Biochemist: The target is the ribosomal protein bS18 alanine N-acetyltransferase from Actinomycetes: MTIELGPLRRRDIRRCAELEAILFVGDDPWPESAFRAELESSHLHYLAARDGRTLVGYGGISRLGHHEPEYEIHTIGVDPAYQKRGIGQRLLDGLLAHADQDPGPIFLEVRTDNEAAIALYRGTGFETVGVRKRYYPGSGADAFTMKRPGRLG

The starting design is a 69-residue minibinder: NLEEVVVTVKTEEELERKVKEIIKSGKAVKIRLYVIYSRNGHGYIKVRDADGYVWNVKLHRFFDRLLRQ

Structure prediction before any mutation:
Amino acid sequence: MTIELGPLRRRDIRRCAELEAILFVGDDPWPESAFRAELESSHLHYLAARDGRTLVGYGGISRLGHHEPEYEIHTIGVDPAYQKRGIGQRLLDGLLAHADQDPGPIFLEVRTDNEAAIALYRGTGFETVGVRKRYYPGSGADAFTMKRPGRLG
Amino acid sequence: NLEEVVVTVKTEEELERKVKEIIKSGKAVKIRLYVIYSRNGHGYIKVRDADGYVWNVKLHRFFDRLLRQ
């Protein structure tokens, strides 16, 4: 039971889309083509969590701007069978460490009723800075926009 | 009647400048952006900045950044 973090690879894309379909039922999960488009960009950083050869988690962060960078977390997912083992935290920490090499604020959207994800983000310095009403049209759910400051004041 | 004006931009900074000019002018305009993929109706666009840097970014995040003073 050794979970290793490393770069997300093209061979992982199908499994990412499968996990997306499980994890984000009703919230328009990403298909393979979206993950492929993400991996083609030179300024997105994607991590995989693997149990041996099996992908059990993924996460990605995008950099906005060469000067005065800002970042956006696009997705973080963990296989339901592997949840509550700290894998989500490890993925998030890896994305933040990447962004902190050239610090800037980091943004994300999360369902207002996703208490576990909100707690995870707050534990790493994200705070709610806005609400986007009916962000998830299938369910009608709202999203918090959360922001982590990128530099010390 | 809306007036259609087609403007081509190559960079985020150029787009930002053009959008700010339009807002200051008070003219009604229609802007088309090419969305490369989406989730929950929120599009992701590919943007090239003045230094040739290319990103994939949520459209609403791009505009929030663009219109910030």

How does it sit?

Structural biologist: Its fifth strand lies against the target around His43 and Leu64, its third and fourth strands cover target Trp30, and its second helix faces a glutamate-rich patch. All structures and binding effects here are computed, with none tested experimentally.

Biochemist: Binder Asn40, in strand three, hydrogen-bonds to target Asp27 and Asp28, while Val57, in strand five, rests on target Leu64. Does glutamate in place of Asn40, with alanine in place of Val57, improve predicted binding?

Structural biologist: No, it worsens it, and no reliable pose emerges. Glutamate might repel the aspartates and alanine might cover Leu64 poorly, but their effects can't be separated.

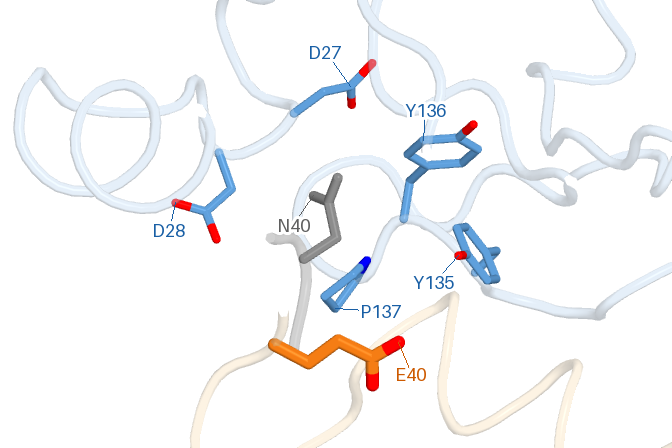
Glutamate in place of Asn40, overlaid on the parent pose near target Asp27 and Asp28, with the old side chain gray, the new orange and target residues blue. These views use one predicted model apiece and draw its polar contacts as dashes; a bond that most other predictions lack is treated as absent in the text.

Biochemist: Tyr37, in strand three, touches target Trp30, Ala34, Ala37 and Glu38. Arg68, in helix two, pairs with target Glu70. Tell me plainly whether arginine in place of Tyr37, with leucine in place of Arg68, is predicted to help or harm.

Structural biologist: Harm, and the docking becomes uncertain. Losing either the aromatic ring or the salt bridge could be responsible.

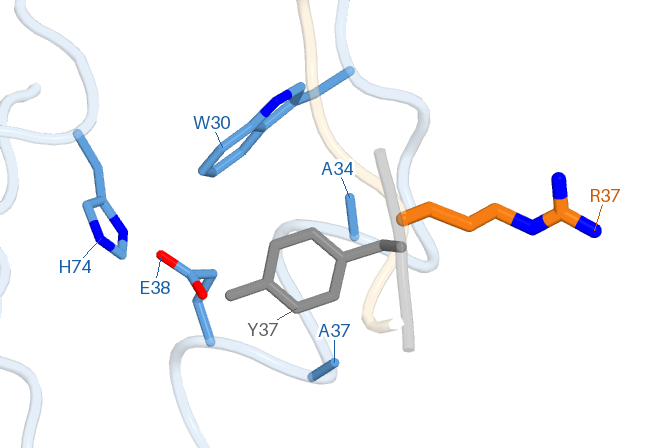
Arginine in place of Tyr37, near target Trp30 and Glu38.

Biochemist: Val54, in strand five, only grazes target Ser41 and His43. Would alanine in place of Val54 be a step backward?

Structural biologist: Yes, predicted binding worsens, with no dependable pose. Such light contacts don't explain that, though valine generally suits strands better than alanine.

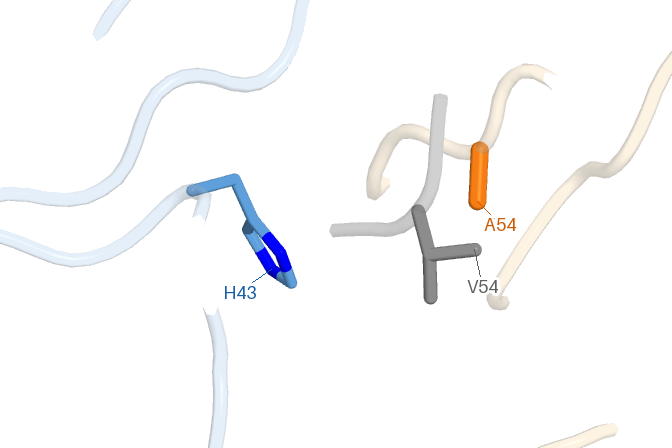
Alanine in place of Val54, near target His43.

Biochemist: Arg61, in helix two, lies against target Leu64 and Phe107 and pairs with Glu72 and Glu109, near the like-charged Arg132. Label methionine in place of Arg61 as gain, loss or neutral.

Structural biologist: A predicted loss, leaving the placement unclear. Methionine offers a greasy chain but no salt bridges, so the charge probably matters.

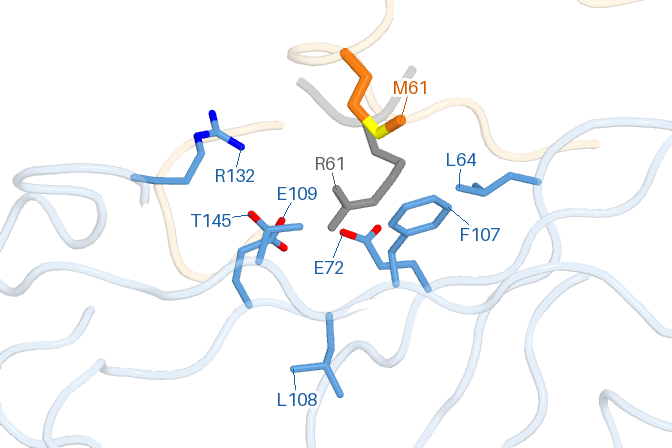
Methionine in place of Arg61, near target Glu72, Phe107 and Glu109.

Biochemist: Does proline in place of Val54, at that light contact with target Ser41 and His43, make a better binder?

Structural biologist: No, a worse one by prediction, without a settled pose. Proline lacks a backbone amide hydrogen and may distort the strand.

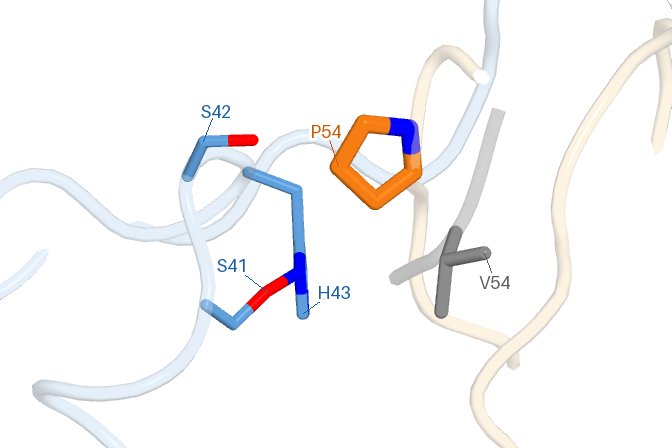
Proline in place of Val54, near target Ser41 and His43.

Biochemist: Arg39, in strand three, pairs with target Glu20 and touches Asp28 and Trp30. Does isoleucine in place of Arg39 help or harm?

Structural biologist: Neither, really, in the model. Isoleucine keeps only Trp30, while binder Asn40 packs against target Asp28 and binder Asn56 hydrogen-bonds to target Glu38. The salt bridge seems dispensable, or compensated.

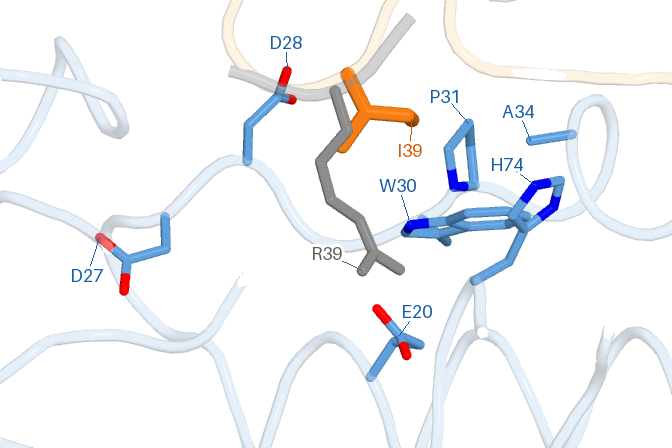
Isoleucine in place of Arg39, near target Glu20, Asp28 and Trp30.

Biochemist: Tyr53, in strand five, leans on target His43, Arg63 and Hisis66. Would phenylalanine in place of Tyr53 set us back?

Structural biologist: No, the prediction is more like standing still. The ring loses Arg63 but keeps both histidines, and binder Asn56 again reaches target Glu38. The hydroxyl apparently adds little.

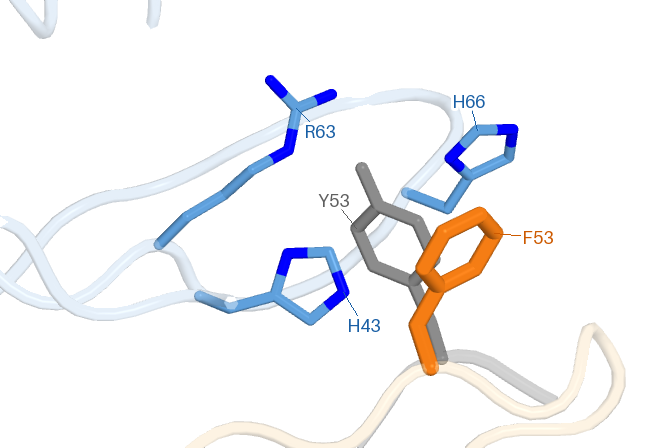
Phenylalanine in place of Tyr53, near target His43, Arg63 and His66.

Biochemist: Asp49, in strand four, just brushes target His66. Is glutamate in place of Asp49 a gain, a loss or neutral?

Structural biologist: A computed loss, with no trustworthy pose. That faint contact doesn't explain it.

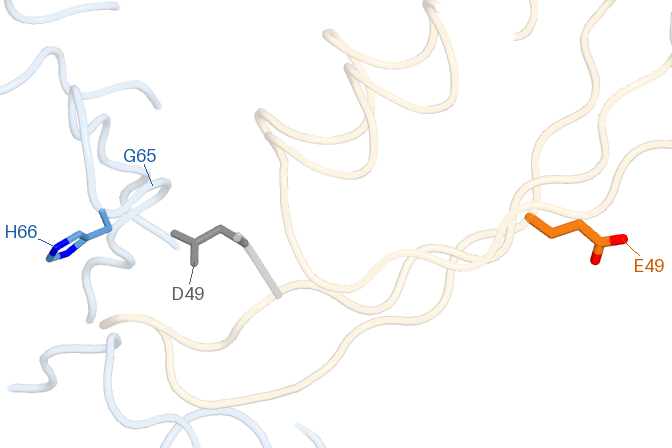
Glutamate in place of Asp49, overlaid on the parent pose near target Gly65 and His66.

Biochemist: Asn56, in strand five, touches target Leu44 and makes a backbone hydrogen bond with Ser62. Does phenylalanine in place of Asn56 improve the binder?

Structural biologist: No, it is predicted to be worse, and its position is unresolved. The ring may be too bulky and nonpolar here.

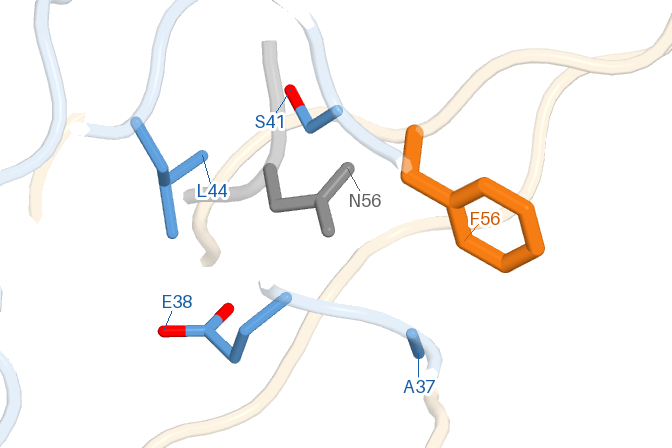
Phenylalanine in place of Asn56, overlaid on the parent pose near target Glu38 and Leu44.

Biochemist: Tyr37 packs around target Trp30 and hydrogen-bonds to Glu38. Tell me whether phenylalanine in place of Tyr37 helps or harms.

Structural biologist: It harms predicted binding, and no clear pose results. Only the hydroxyl goes, suggesting that its hydrogen bond matters in this parent sequence.

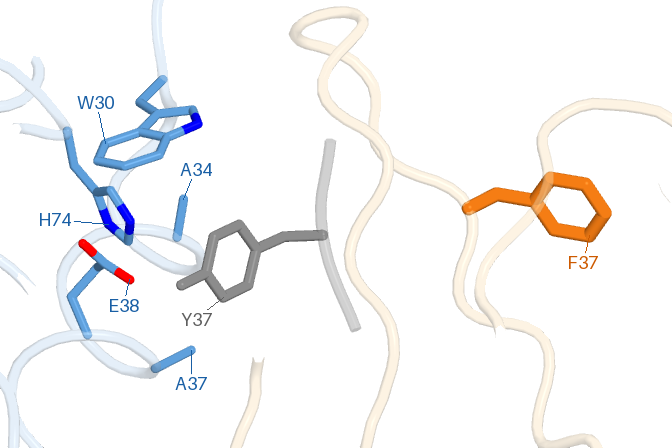
Phenylalanine in place of Tyr37, overlaid on the parent pose near target Trp30 and Glu38.

Biochemist: Trp55, in strand five, covers target His43, Leu64 and Gly65. Would phenylalanine in place of Trp55 be a step backward?

Structural biologist: No, a predicted step forward, and this variant becomes the parent sequence. Phenylalanine keeps those contacts, binder Arg65 settles against target Leu64, and the Asn56 bond to target Glu38 appears, as it did in neutral variants. The smaller ring may allow a closer fit.

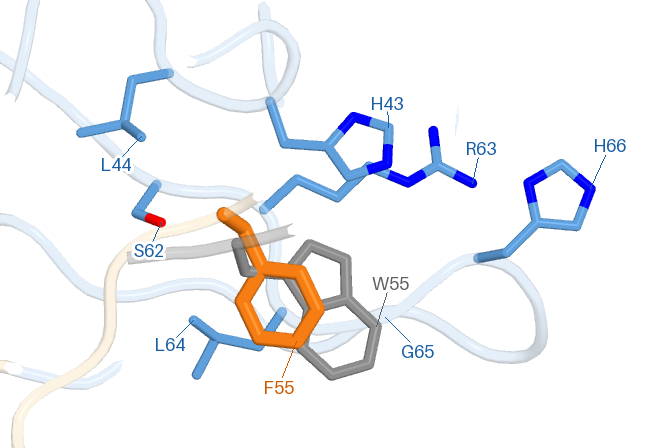
Phenylalanine in place of Trp55, near target His43, Leu64 and Gly65.

Biochemist: In helix two, His60 packs against and hydrogen-bonds to target Arg132 and Tyr135, and Arg68 pairs with target Glu70. How would you label asparagine in place of His60 with glutamine in place of Arg68?

Structural biologist: A large predicted loss, with no reliable docking. A ring and a charge disappear together, so neither can be blamed alone.

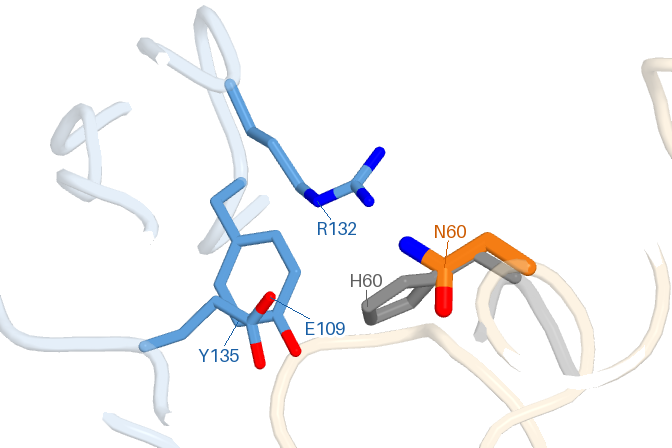
Asparagine in place of His60, near target Arg132 and Tyr135.

Biochemist: Leu33, in a loop, has no lasting target contact. Tyr44, in strand four, sits on target Trp30 and His74. Does aspartate in place of Leu33, with leucine in place of Tyr44, make a better binder?

Structural biologist: Yes, a far better one by prediction, and both edits join the parent sequence. Leucine keeps both partners, and Asp33 makes no steady contact. Binder Glu12 now pairs with target Arg132, binder His42 hydrogen-bonds to target Asp28, and Tyr37 leaves target Trp30, Ala34 and Ala37. The binder seems to reseat itself, though neither edit can take sole credit.

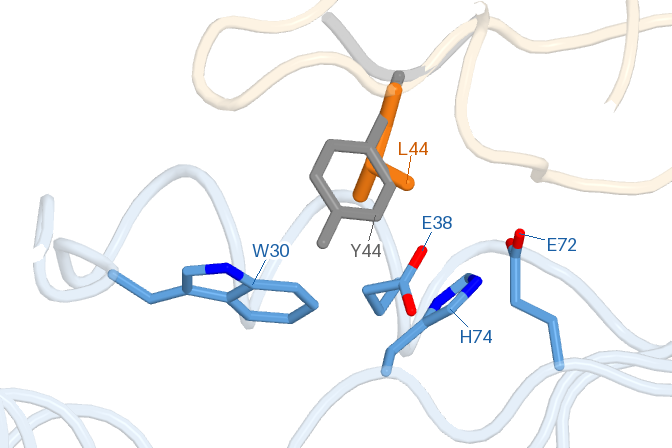
Leucine in place of Tyr44, near target Trp30 and His74.

Biochemist: Asn56 bonds to target Glu38 and Ser62. Nearby Lys58 pairs with target Glu109 and makes a backbone hydrogen bond with Glu72. Does methionine in place of Asn56, with leucine in place of Lys58, help or harm?

Structural biologist: It harms predicted binding greatly, leaving no convincing pose. Both edits put hydrophobic groups beside glutamates, a likely mismatch, though their shares are unknown.

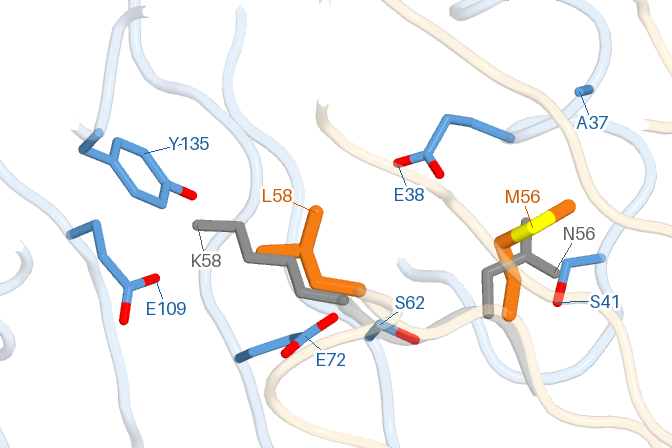
Methionine in place of Asn56 and leucine in place of Lys58, near target Glu38, Glu72 and Glu109.

Biochemist: His42, in a loop, hydrogen-bonds to target Asp28 and touches Trp30 and Pro31. Would lysine in place of His42 be a setback?

Structural biologist: No, a computed advance, kept in the parent sequence. Lysine retains the packing, bonds to the Asp28 backbone and adds a salt bridge with its side chain. Positive charge plausibly suits this acidic loop.

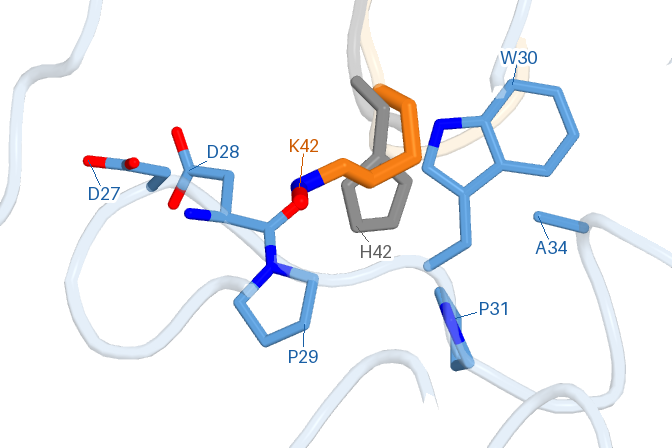
Lysine in place of His42, near target Asp28, Trp30 and Pro31.

Biochemist: Val54 now makes a backbone hydrogen bond with target His43. Label aspartate in place of Val54 as gain, loss or neutral.

Structural biologist: A large predicted loss. Aspartate only skims His43, although binder Asp51 gains a hydrogen bond to target His67. The strand may sit less well, but that is tentative.

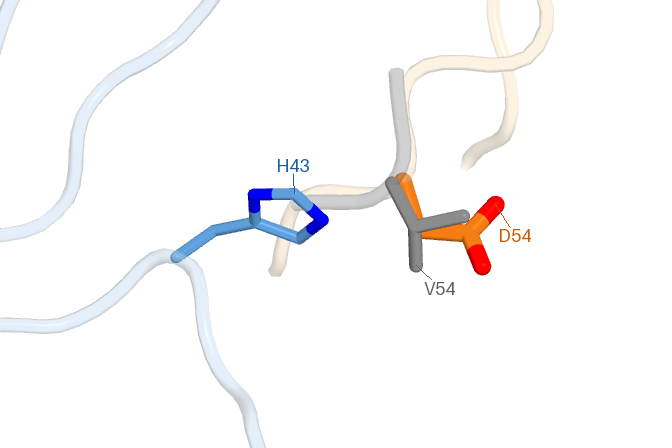
Aspartate in place of Val54, near target His43.

Biochemist: Leu2, near the binder's amino terminus, makes no steady target contact. Does proline in place of Leu2 improve binding?

Structural biologist: No, the prediction is no different. Proline also stays off the target, which probably explains the tolerance.

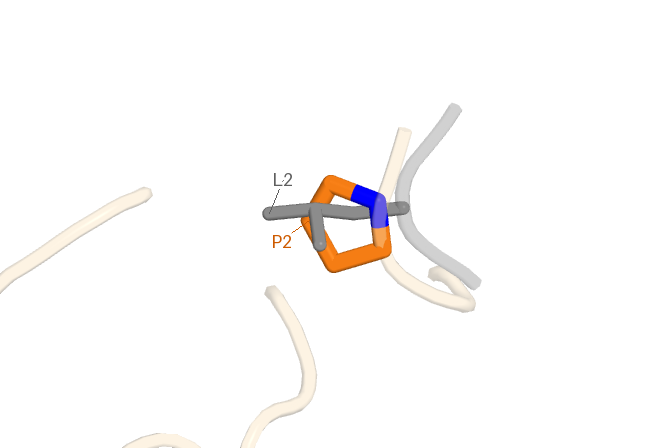
Proline in place of Leu2, with no target residue close enough to draw.

Biochemist: Tyr37 no longer holds the target, while Val54 has its backbone bond with target His43. Does leucine in place of Tyr37, with aspartate in place of Val54, help or harm?

Structural biologist: Neither, really, by prediction, so the parent sequence stays. Leu37 makes no steady contact, and Asp54 again skims His43. Leucine appears to offset aspartate's cost, which the contacts don't explain. Losing that backbone bond therefore can't fully account for the earlier drop.

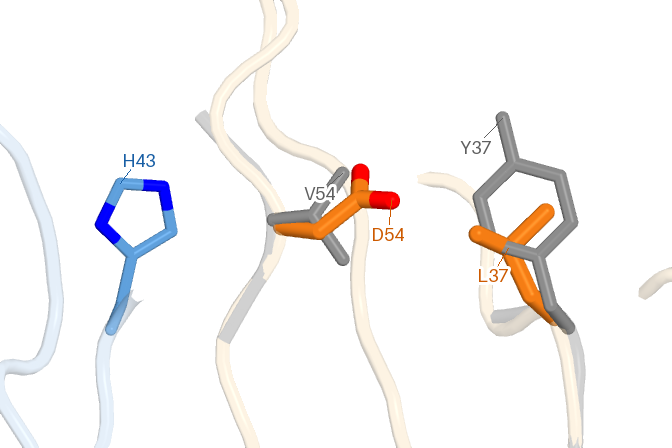
Aspartate in place of Val54 and leucine in place of Tyr37, with target His43.

Biochemist: Leu2 is off the interface, and Lys42 pairs with target Asp28. Would proline in place of Leu2, with histidine in place of Lys42, be a step backward?

Structural biologist: No, predicted binding stands about still. Pro2 stays clear, while histidine keeps the packing and hydrogen-bonds to the Asp28 backbone and side chain. That casts some doubt on lysine's advantage.

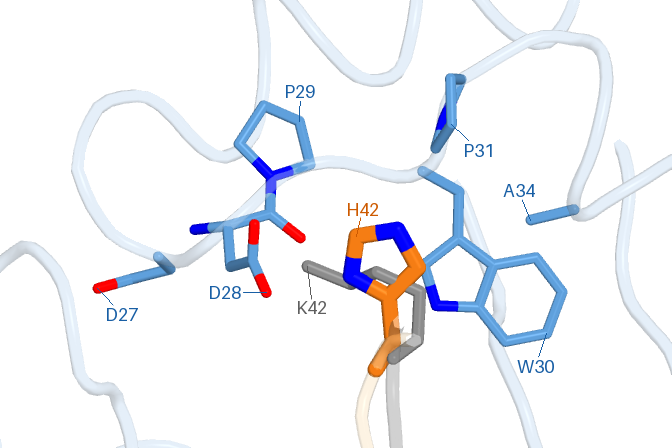
Histidine in place of Lys42, near target Asp28, Trp30 and Pro31.

Biochemist: Which design is best overall?

Structural biologist: The one carrying Asp33, Lys42, Leu44 and Phe55, with a confidently modeled interface and far better predicted binding than the start: NLEEVVVTVKTEEELERKVKEIIKSGKAVKIRDYVIYSRNGKGLIKVRDADGYVFNVKLHRFFDRLLRQ

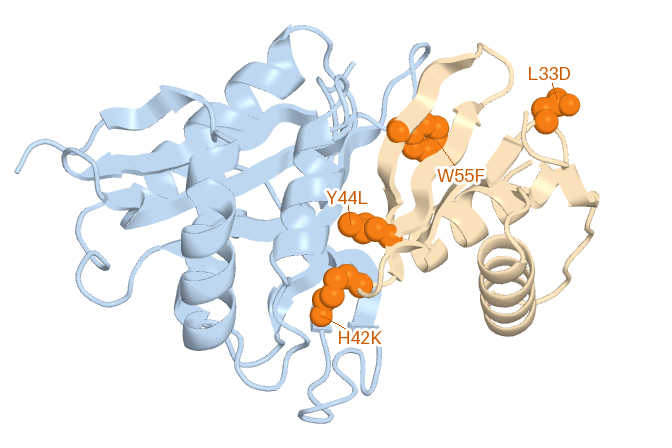
The final complex, with the target pale blue, the binder pale orange and changed side chains as orange spheres.

Biochemist: What does this target want from a binder?

Structural biologist: The predictions favor a fifth strand that hydrogen-bonds to target His43, Ser62 and Glu72, with an aromatic ring at binder position 53, valine at 54 and 57, phenylalanine over tryptophan at 55, and small, polar asparagine at 56.

They favor positive charge facing target Glu70, Glu72 and Glu109, supplied by binder Lys58, Arg61, Arg65 and Arg68, though only Arg61 is examined alone. Binder His60 and Glu12 engage target Arg132. Around target Trp30, they favor leucine at 44, introduced together with Asp33, and lysine or histidine at 42 to reach target Asp28.

They argue against hydrophobic replacements facing the glutamates, a bulky ring at 56, glutamate at 49, and alanine, proline or aspartate alone at 54, where even a light contact proves sensitive.